The target is an ABM domain-containing protein from Bacillales.

Target sequence: MMKLQVALFNWLQIHIVSEQRPDDGAAKETVQFFETILKEDHQLTSFEACLDGSDERYVITYWRDEEMSTEVFDREDAERLWQDIEANPKYNE

Starting nanobody, numbered sequentially along the chain: EVQLLESGGGLVQAGDSLRLSCAASGRTSSIGTMGWFRQAPGKEREFVAAINLSDDSTYYADSVKGRFTISRDNAKNTVYLQMNSLKPEDTAIYYCAAKLPYVPPDPEDDPLYLYWGQGTQVTVSS

Structure prediction before any mutation:
Amino acid sequence: MMKLQVALFNWLQIHIVSEQRPDDGAAKETVQFFETILKEDHQLTSFEACLDGSDERYVITYWRDEEMSTEVFDREDAERLWQDIEANPKYNE
Amino acid sequence: EVQLLESGGGLVQAGDSLRLSCAASGRTSSIGTMGWFRQAPGKEREFVAAINLSDDSTYYADSVKGRFTISRDNAKNTVYLQMNSLKPEDTAIYYCAAKLPYVPPDPEDDPLYLYWGQGTQVTVSS
């Protein structure tokens, strides 16, 4: 079973990619894969991500029913997957 | 939806070679990494080998390193597992599995593989 922090980080990375590539069906499918892990394995009812006030970190706010929690990741780490995709023309075929 | 179909299993003697194939069909653009797992009777399923389809990086379990080679067909979403110097301990059902694109690395992590084949039996007699 994937640990929650790992699942949130993986979800965040692909969420950023899917937001930047709205027509990429493979990215959407990968988002759904990690969302299923978050919902089914970790019983999360909702989750969202935004940059913090410094624009240097992503804050994930997530809920297990009415219980709210947060997790924070460095922006550079969270955006690495998207940056790798932008640098590789194979993903634009 | 992706479908994986293994072939090439069978009965061989220790020291023999065998080549497994795994053909992917359906939405094959939804495949980033393909790999092989195996399960012997009474044991948990274990990682054997994987190949990342974007850069052809390969990964092997220590127990097969040097004897097994994973490769792919350039024109198709087909991967091969060349198994040399087979031992009775290699007897198992071999499963082809695939990860979605953009799934971060850990080729051994079973829960990251979304698509699974039905398996093909490999039996190595002494």

All structures and effects on binding here are a model's predictions, not measurements.

The first mutant changes the binder's Ser54 to Glu, in CDR2. The starting design has no reliable placement on the target, so the serine has no contacts to describe. The Glu54 variant is predicted to bind more weakly than the start. It cannot be placed either, which leaves the difference unexplained, and the start remains the running best.

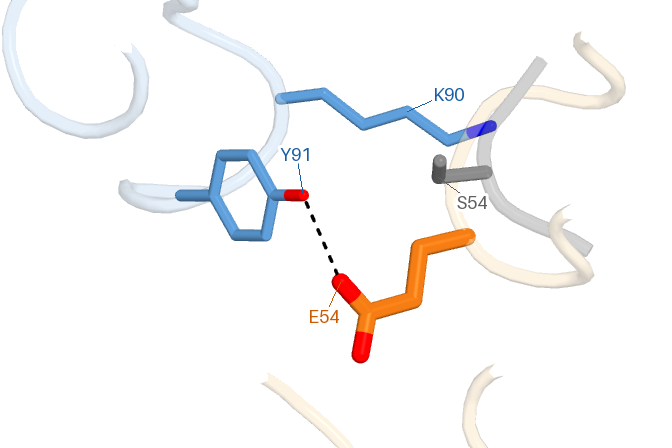
Ser54 to Glu near target Lys90 and Tyr91, with the old side chain gray, the new one orange and target residues blue. Each close-up shows one of several predicted models, with close polar atoms joined by dashes; the text counts only contacts that most of the models share.

Next come Pro101 to Leu, Pro111 to Asp and Leu112 to Phe, all in CDR3 and none with defined contacts beforehand. Modelled with the target, this mutant is seemingly a far stronger binder, and it becomes the running best. Leu101 rests against target Tyr91, Asp111 lies against target Met1 and Met2 and hydrogen-bonds to their backbone, and Phe112 meets target Met2 and Phe34. A carboxylate suits exposed backbone amides and a phenyl ring suits nonpolar neighbours, but no single substitution can take the credit.

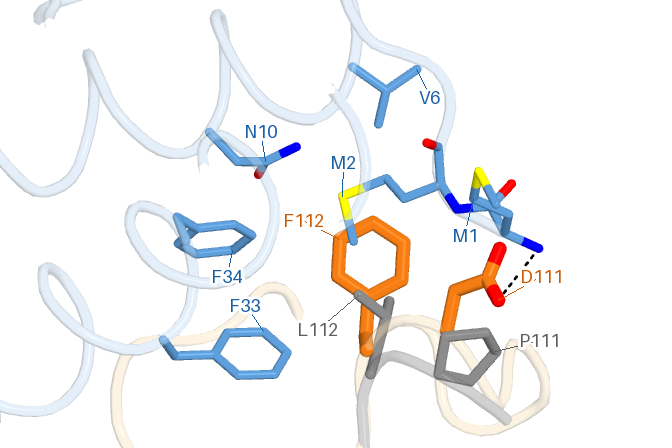
Leu112 to Phe and Pro111 to Asp, with target Met1, Met2 and Phe34.

On that background, Ser54 to Trp, Leu100 to Lys and Leu101 to Met alter residues that respectively graze target Lys90, pack against target Glu29 and Thr30, and touch target Tyr91. It would seem that they leave predicted affinity lower. Lys100 forms a salt bridge with Glu29, but binder Tyr115 loses its hydrogen bond to that glutamate, and binder Tyr102 loses contact with Thr30. The new ion pair may not repay those losses.

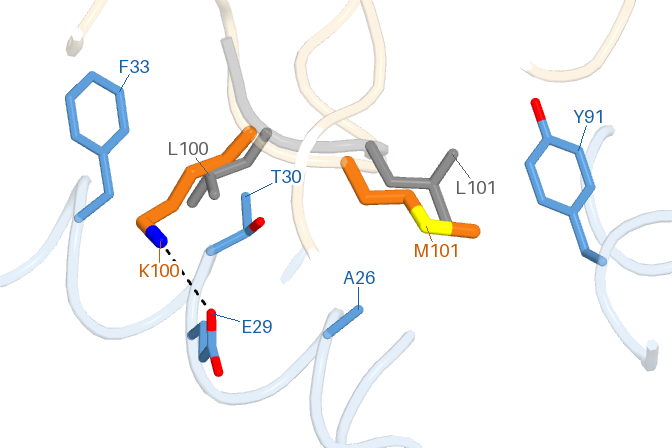
Leu100 to Lys and Leu101 to Met, with target Ala26, Glu29, Thr30 and Tyr91.

Asp111 to Pro and Phe112 to Leu restore the original residues where the binder holds target Met1, Met2 and Phe34. This variant is expected to bind far more weakly than the running best. It has no dependable pose, so Leu101 alone is not enough. Asp111, Phe112 or both probably anchor the loop.

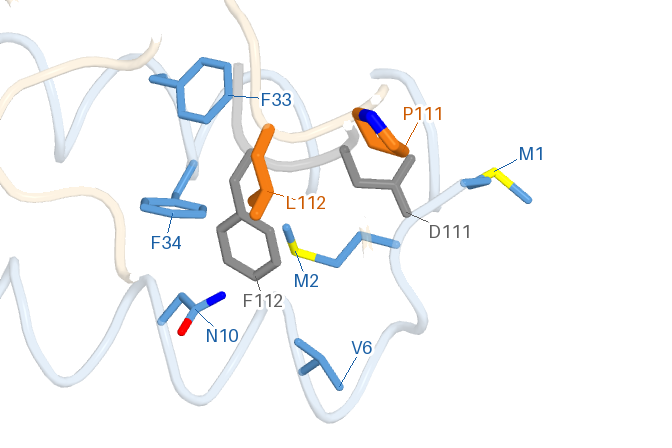
Phe112 to Leu and Asp111 to Pro, with target Met1, Met2 and Phe34.

Another mutant combines Phe112 to Trp, Leu114 to Phe and Tyr115 to His. Phe112 sits against target Met2 and Phe34, Leu114 against target Phe33, and Tyr115 hydrogen-bonds to target Glu29. In the modelled complex it appears a weaker binder. Trp112 additionally reaches target Val6 and Asn10, and the other positions keep their partners, but binder Asp111 no longer packs against Met2. Perhaps the larger indole disturbs its neighbour.

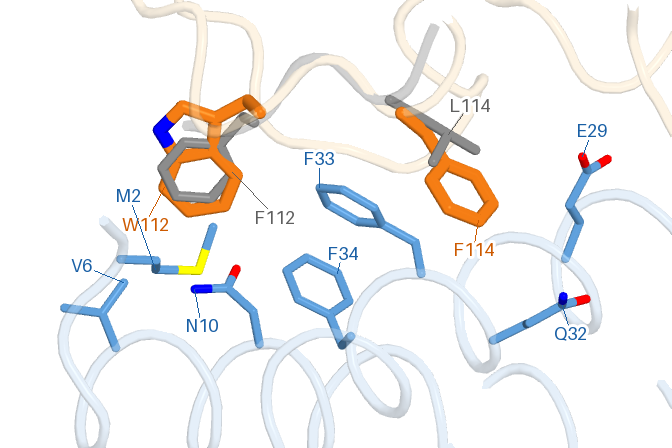
Phe112 to Trp and Leu114 to Phe, with target Met2, Val6, Asn10, Phe33 and Phe34.

Tyr102 to Gly comes with Asp111 to Ser and Leu114 to Ile. In CDR3, Tyr102 nestles among target Ile14, Ala26, Ala27, Thr30, Ile85 and Tyr91 and hydrogen-bonds to target Asp24. Asp111 holds the target's first residues, and Leu114 touches its Phe33. These substitutions would seem to leave computed affinity far lower. The binder no longer docks convincingly. Emptying the tyrosine's pocket is a likely cause, though the other changes may contribute.

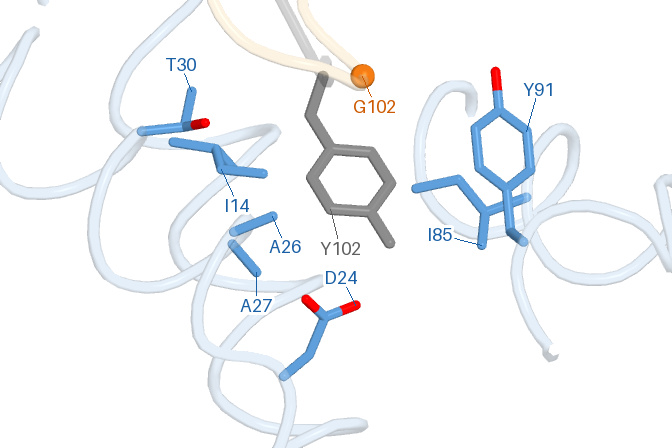
Tyr102 to Gly, laid onto the earlier design's pose, with target Ile14, Asp24, Ile85 and Tyr91.

Ser54 to Glu returns alongside Leu100 to Val and Leu101 to Arg. The serine brushes target Lys90, while the leucines cover target Glu29, Thr30 and Tyr91. Weaker binding than the running best is expected. Glu54 only skims Lys90 and Tyr91, and Val100 keeps Glu29 alone. Although the Arg101 backbone hydrogen-bonds to Thr30, binder Tyr102 leaves that threonine and binder Val103 leaves target Phe34, suggesting a less snug CDR3.

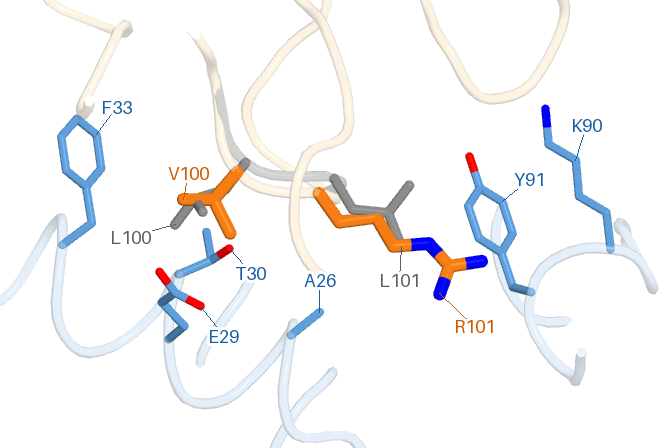
Leu100 to Val and Leu101 to Arg, with target Ala26, Glu29, Thr30 and Tyr91.

Leu100 to Pro changes only the residue lying against target Glu29 and Thr30. As modelled, this mutant is seemingly a weaker binder. Proline touches target Thr30 and Phe33 but not Glu29, while binder Leu101 gains target Ala26 and binder Tyr102 loses Thr30. Leucine's reach and freer backbone probably fit this helical surface better.

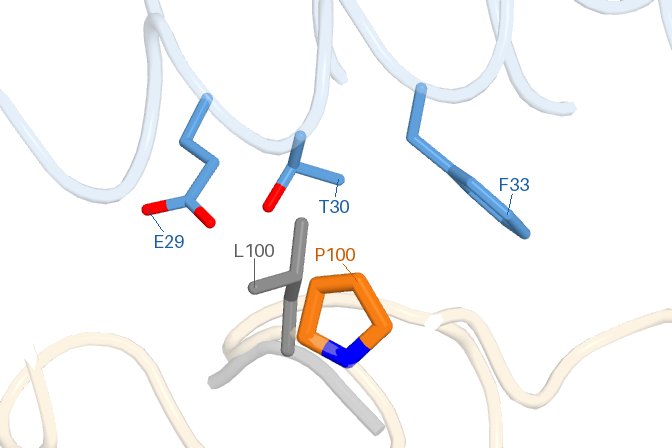
Leu100 to Pro, with target Glu29, Thr30 and Phe33.

Tyr113 to Trp replaces a CDR3 residue that has only glancing contact with target Phe33. It would seem to leave predicted affinity far lower. No trustworthy pose remains, which so marginal a contact does not explain. The tyrosine may support the loop's own shape in a way tryptophan cannot.

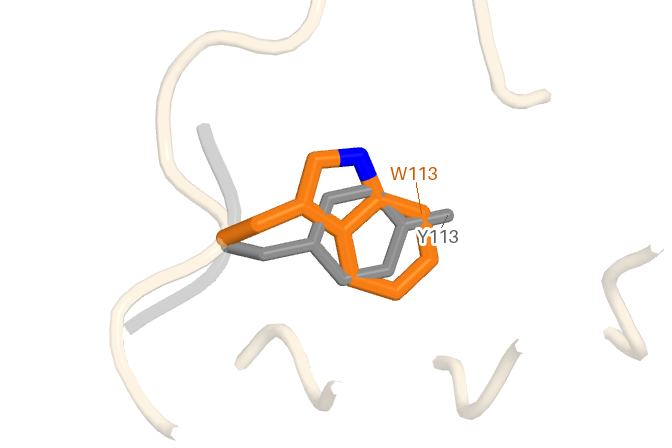
Tyr113 to Trp, laid onto the earlier design's pose, with no target residue close enough to draw.

Next door, Leu114 to Lys alters a side chain resting on target Phe33. The variant is predicted to show stronger binding, and it becomes the running best. Lys114 keeps the Phe33 contact and adds a salt bridge to target Glu29, while binder Leu100 now reaches Phe33 too. Lysine likely suits this spot because its methylenes can lie along the ring while its amine meets the acid.

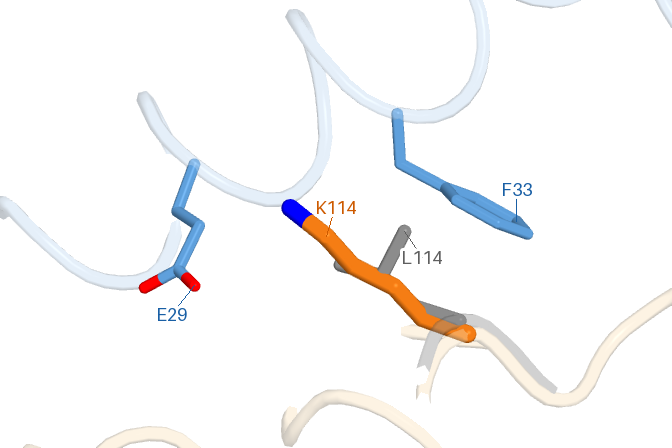
Leu114 to Lys, with target Glu29 and Phe33.

In CDR1, Ser30 to Ile replaces a residue that hydrogen-bonds to target Glu29. Modelled in complex, the mutant seems about the same as a binder, and it is not carried forward. Ile30 packs against target Ala26 and Glu29, while the hydrogen bonds from binder positions 30 and 115 to Glu29 disappear. The added packing may roughly balance the lost polar contacts.

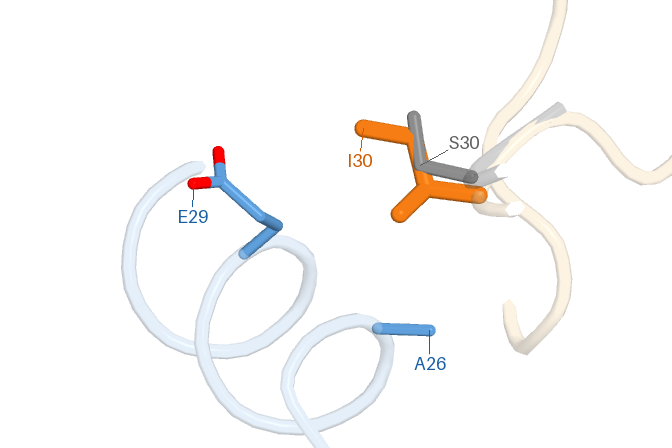
Ser30 to Ile, with target Ala26 and Glu29.

Ser54 to Asn, Leu100 to Trp and Leu101 to Ala come together. Ser54 grazes target Lys90, Leu100 spans target Glu29, Thr30 and Phe33, and Leu101 touches target Ala26 and Tyr91. The combination apparently leaves computed affinity far lower. The model cannot settle on a pose. Crowding at 100 and lost packing at 101 are both plausible, but they cannot be separated here.

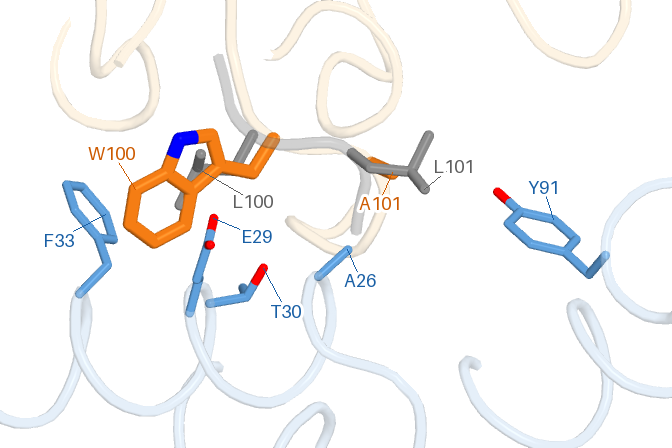
Leu100 to Trp and Leu101 to Ala, with target Ala26, Glu29, Thr30, Phe33 and Tyr91.

Arg27 to Tyr changes a CDR1 residue just within reach of target Glu29, and Leu100 to Arg changes the contact with target Glu29, Thr30 and Phe33. This mutant is expected to bind far more weakly than the running best. Tyr27 leans on Glu29, and Arg100 forms a salt bridge with it and a hydrogen bond to Thr30. However, binder Lys114 and Tyr115 both lose their bonds to Glu29, so the arginine may be competing for an already occupied carboxylate.

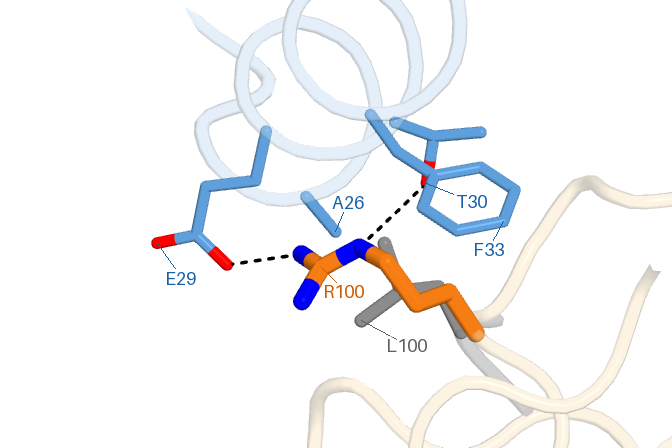
Leu100 to Arg, with target Ala26, Glu29, Thr30 and Phe33.

The next mutant carries Ser54 to Asp, Lys114 to Val and Tyr115 to Asn. The serine skims target Lys90, the lysine and tyrosine both bond to target Glu29, and the lysine also lies on target Phe33. In the model it looks a weaker binder. Asp54 gains a salt bridge to Lys90, but Val114 retains only Phe33 and Asn115 has no persistent partner. The losses around Glu29 probably outweigh the gain.

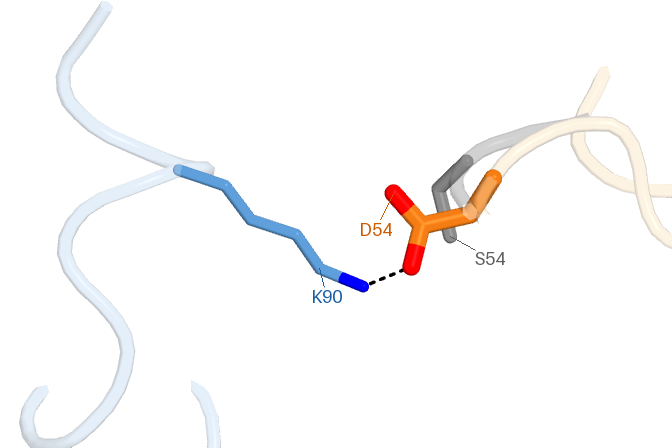
Ser54 to Asp, with target Lys90.

Tyr102 to Ser, Asp111 to Val and Tyr115 to Arg act on the ring in the pocket beside target Asp24, the grip on target Met1 and Met2, and a hydrogen bond to target Glu29. It would seem that they leave predicted affinity far lower. No reliable placement survives. Serine is presumably too small for the pocket and valine's side chain cannot hydrogen-bond, though again positions 102 and 111 change together.

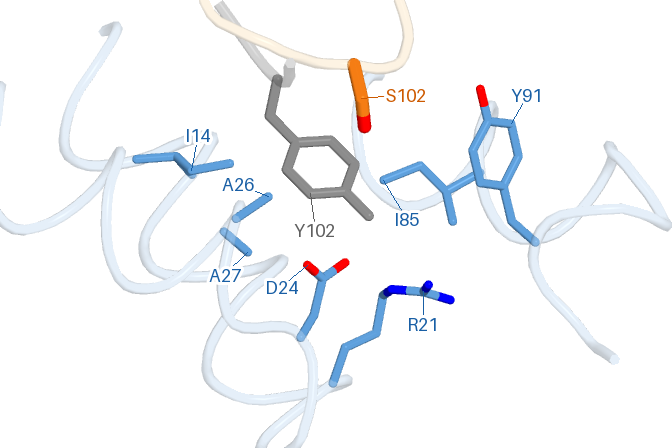
Tyr102 to Ser, with target Ile14, Arg21, Asp24, Ile85 and Tyr91.

Ser30 to Ile is now paired with Ser54 to Glu, replacing the serines that hydrogen-bond to target Glu29 and brush target Lys90. This variant is predicted to bind more strongly, and it becomes the running best. Glu54 packs against target Lys90 and Tyr91, with a backbone hydrogen bond to the former and a hydrogen bond to the latter. Ile30 covers target Ala26 and Glu29, binder Arg27 settles against Glu29, and the binder's Leu101 backbone bonds to target Thr30. Meanwhile binder Lys114 and Tyr115 give up their bonds to Glu29, and binder Tyr102 leaves Thr30. Since Ile30 alone makes little difference, Glu54 appears to tip the balance, but its presence in earlier mutants predicted to bind more weakly suggests that it depends on its background.

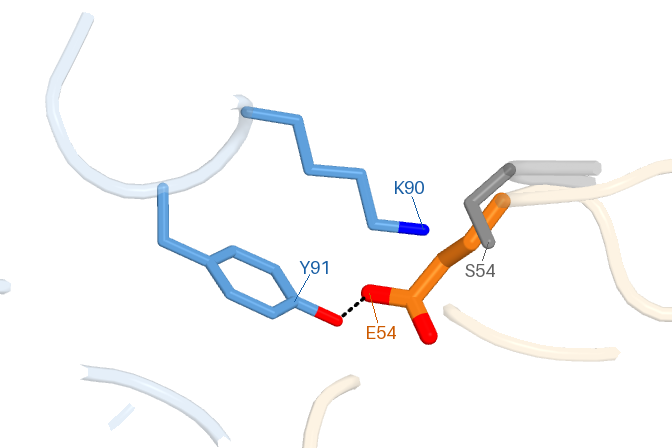
Ser54 to Glu, with target Lys90 and Tyr91.

That mutant is the overall best, with a confidently modelled interface and far stronger predicted binding than the start. It carries Ser30 to Ile, Ser54 to Glu, Pro101 to Leu, Pro111 to Asp, Leu112 to Phe and Leu114 to Lys.

Final sequence: EVQLLESGGGLVQAGDSLRLSCAASGRTSIIGTMGWFRQAPGKEREFVAAINLEDDSTYYADSVKGRFTISRDNAKNTVYLQMNSLKPEDTAIYYCAAKLLYVPPDPEDDDFYKYWGQGTQVTVSS

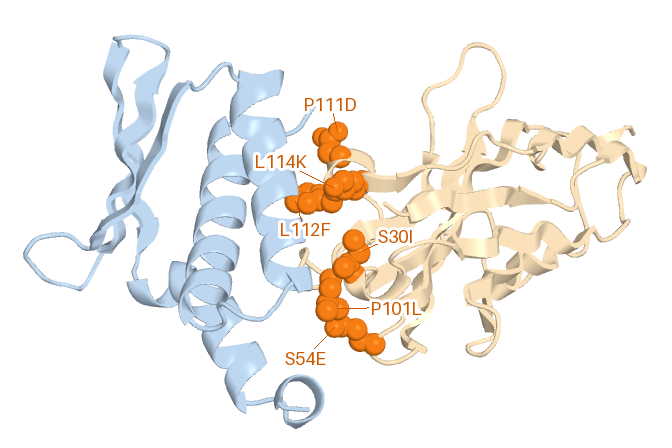
The whole final complex, with the target pale blue, the binder pale orange and side chains that differ from the start as orange spheres.

The predictions favor a binder whose CDR3 carries most of the interface. Tyr102 fills a largely nonpolar pocket and hydrogen-bonds to target Asp24, flanked by aliphatic residues: Leu100 across target Glu29, Thr30 and Phe33, Leu101 on target Ala26, and Val103 on target Phe34. Further along, they favor Asp111 and Phe112 together, an acid for the backbone of target Met1 and Met2 and a ring for Met2 and Phe34. Tyrosine is best kept at 113, and lysine is preferred over leucine at 114, against target Phe33, although its salt bridge does not persist. At the rim, Glu54 engages target Lys90 and Tyr91 in a design where Ile30 and Arg27 cover target Glu29, the arginine through a salt bridge.

The predictions disfavor proline at 100, tryptophan at 113, and combinations that shrink Tyr102, remove Asp111 or make Leu100 charged, shorter or bulkier. They also caution against chasing extra contacts, since a new salt bridge or a larger ring often arrives with losses elsewhere in the interface.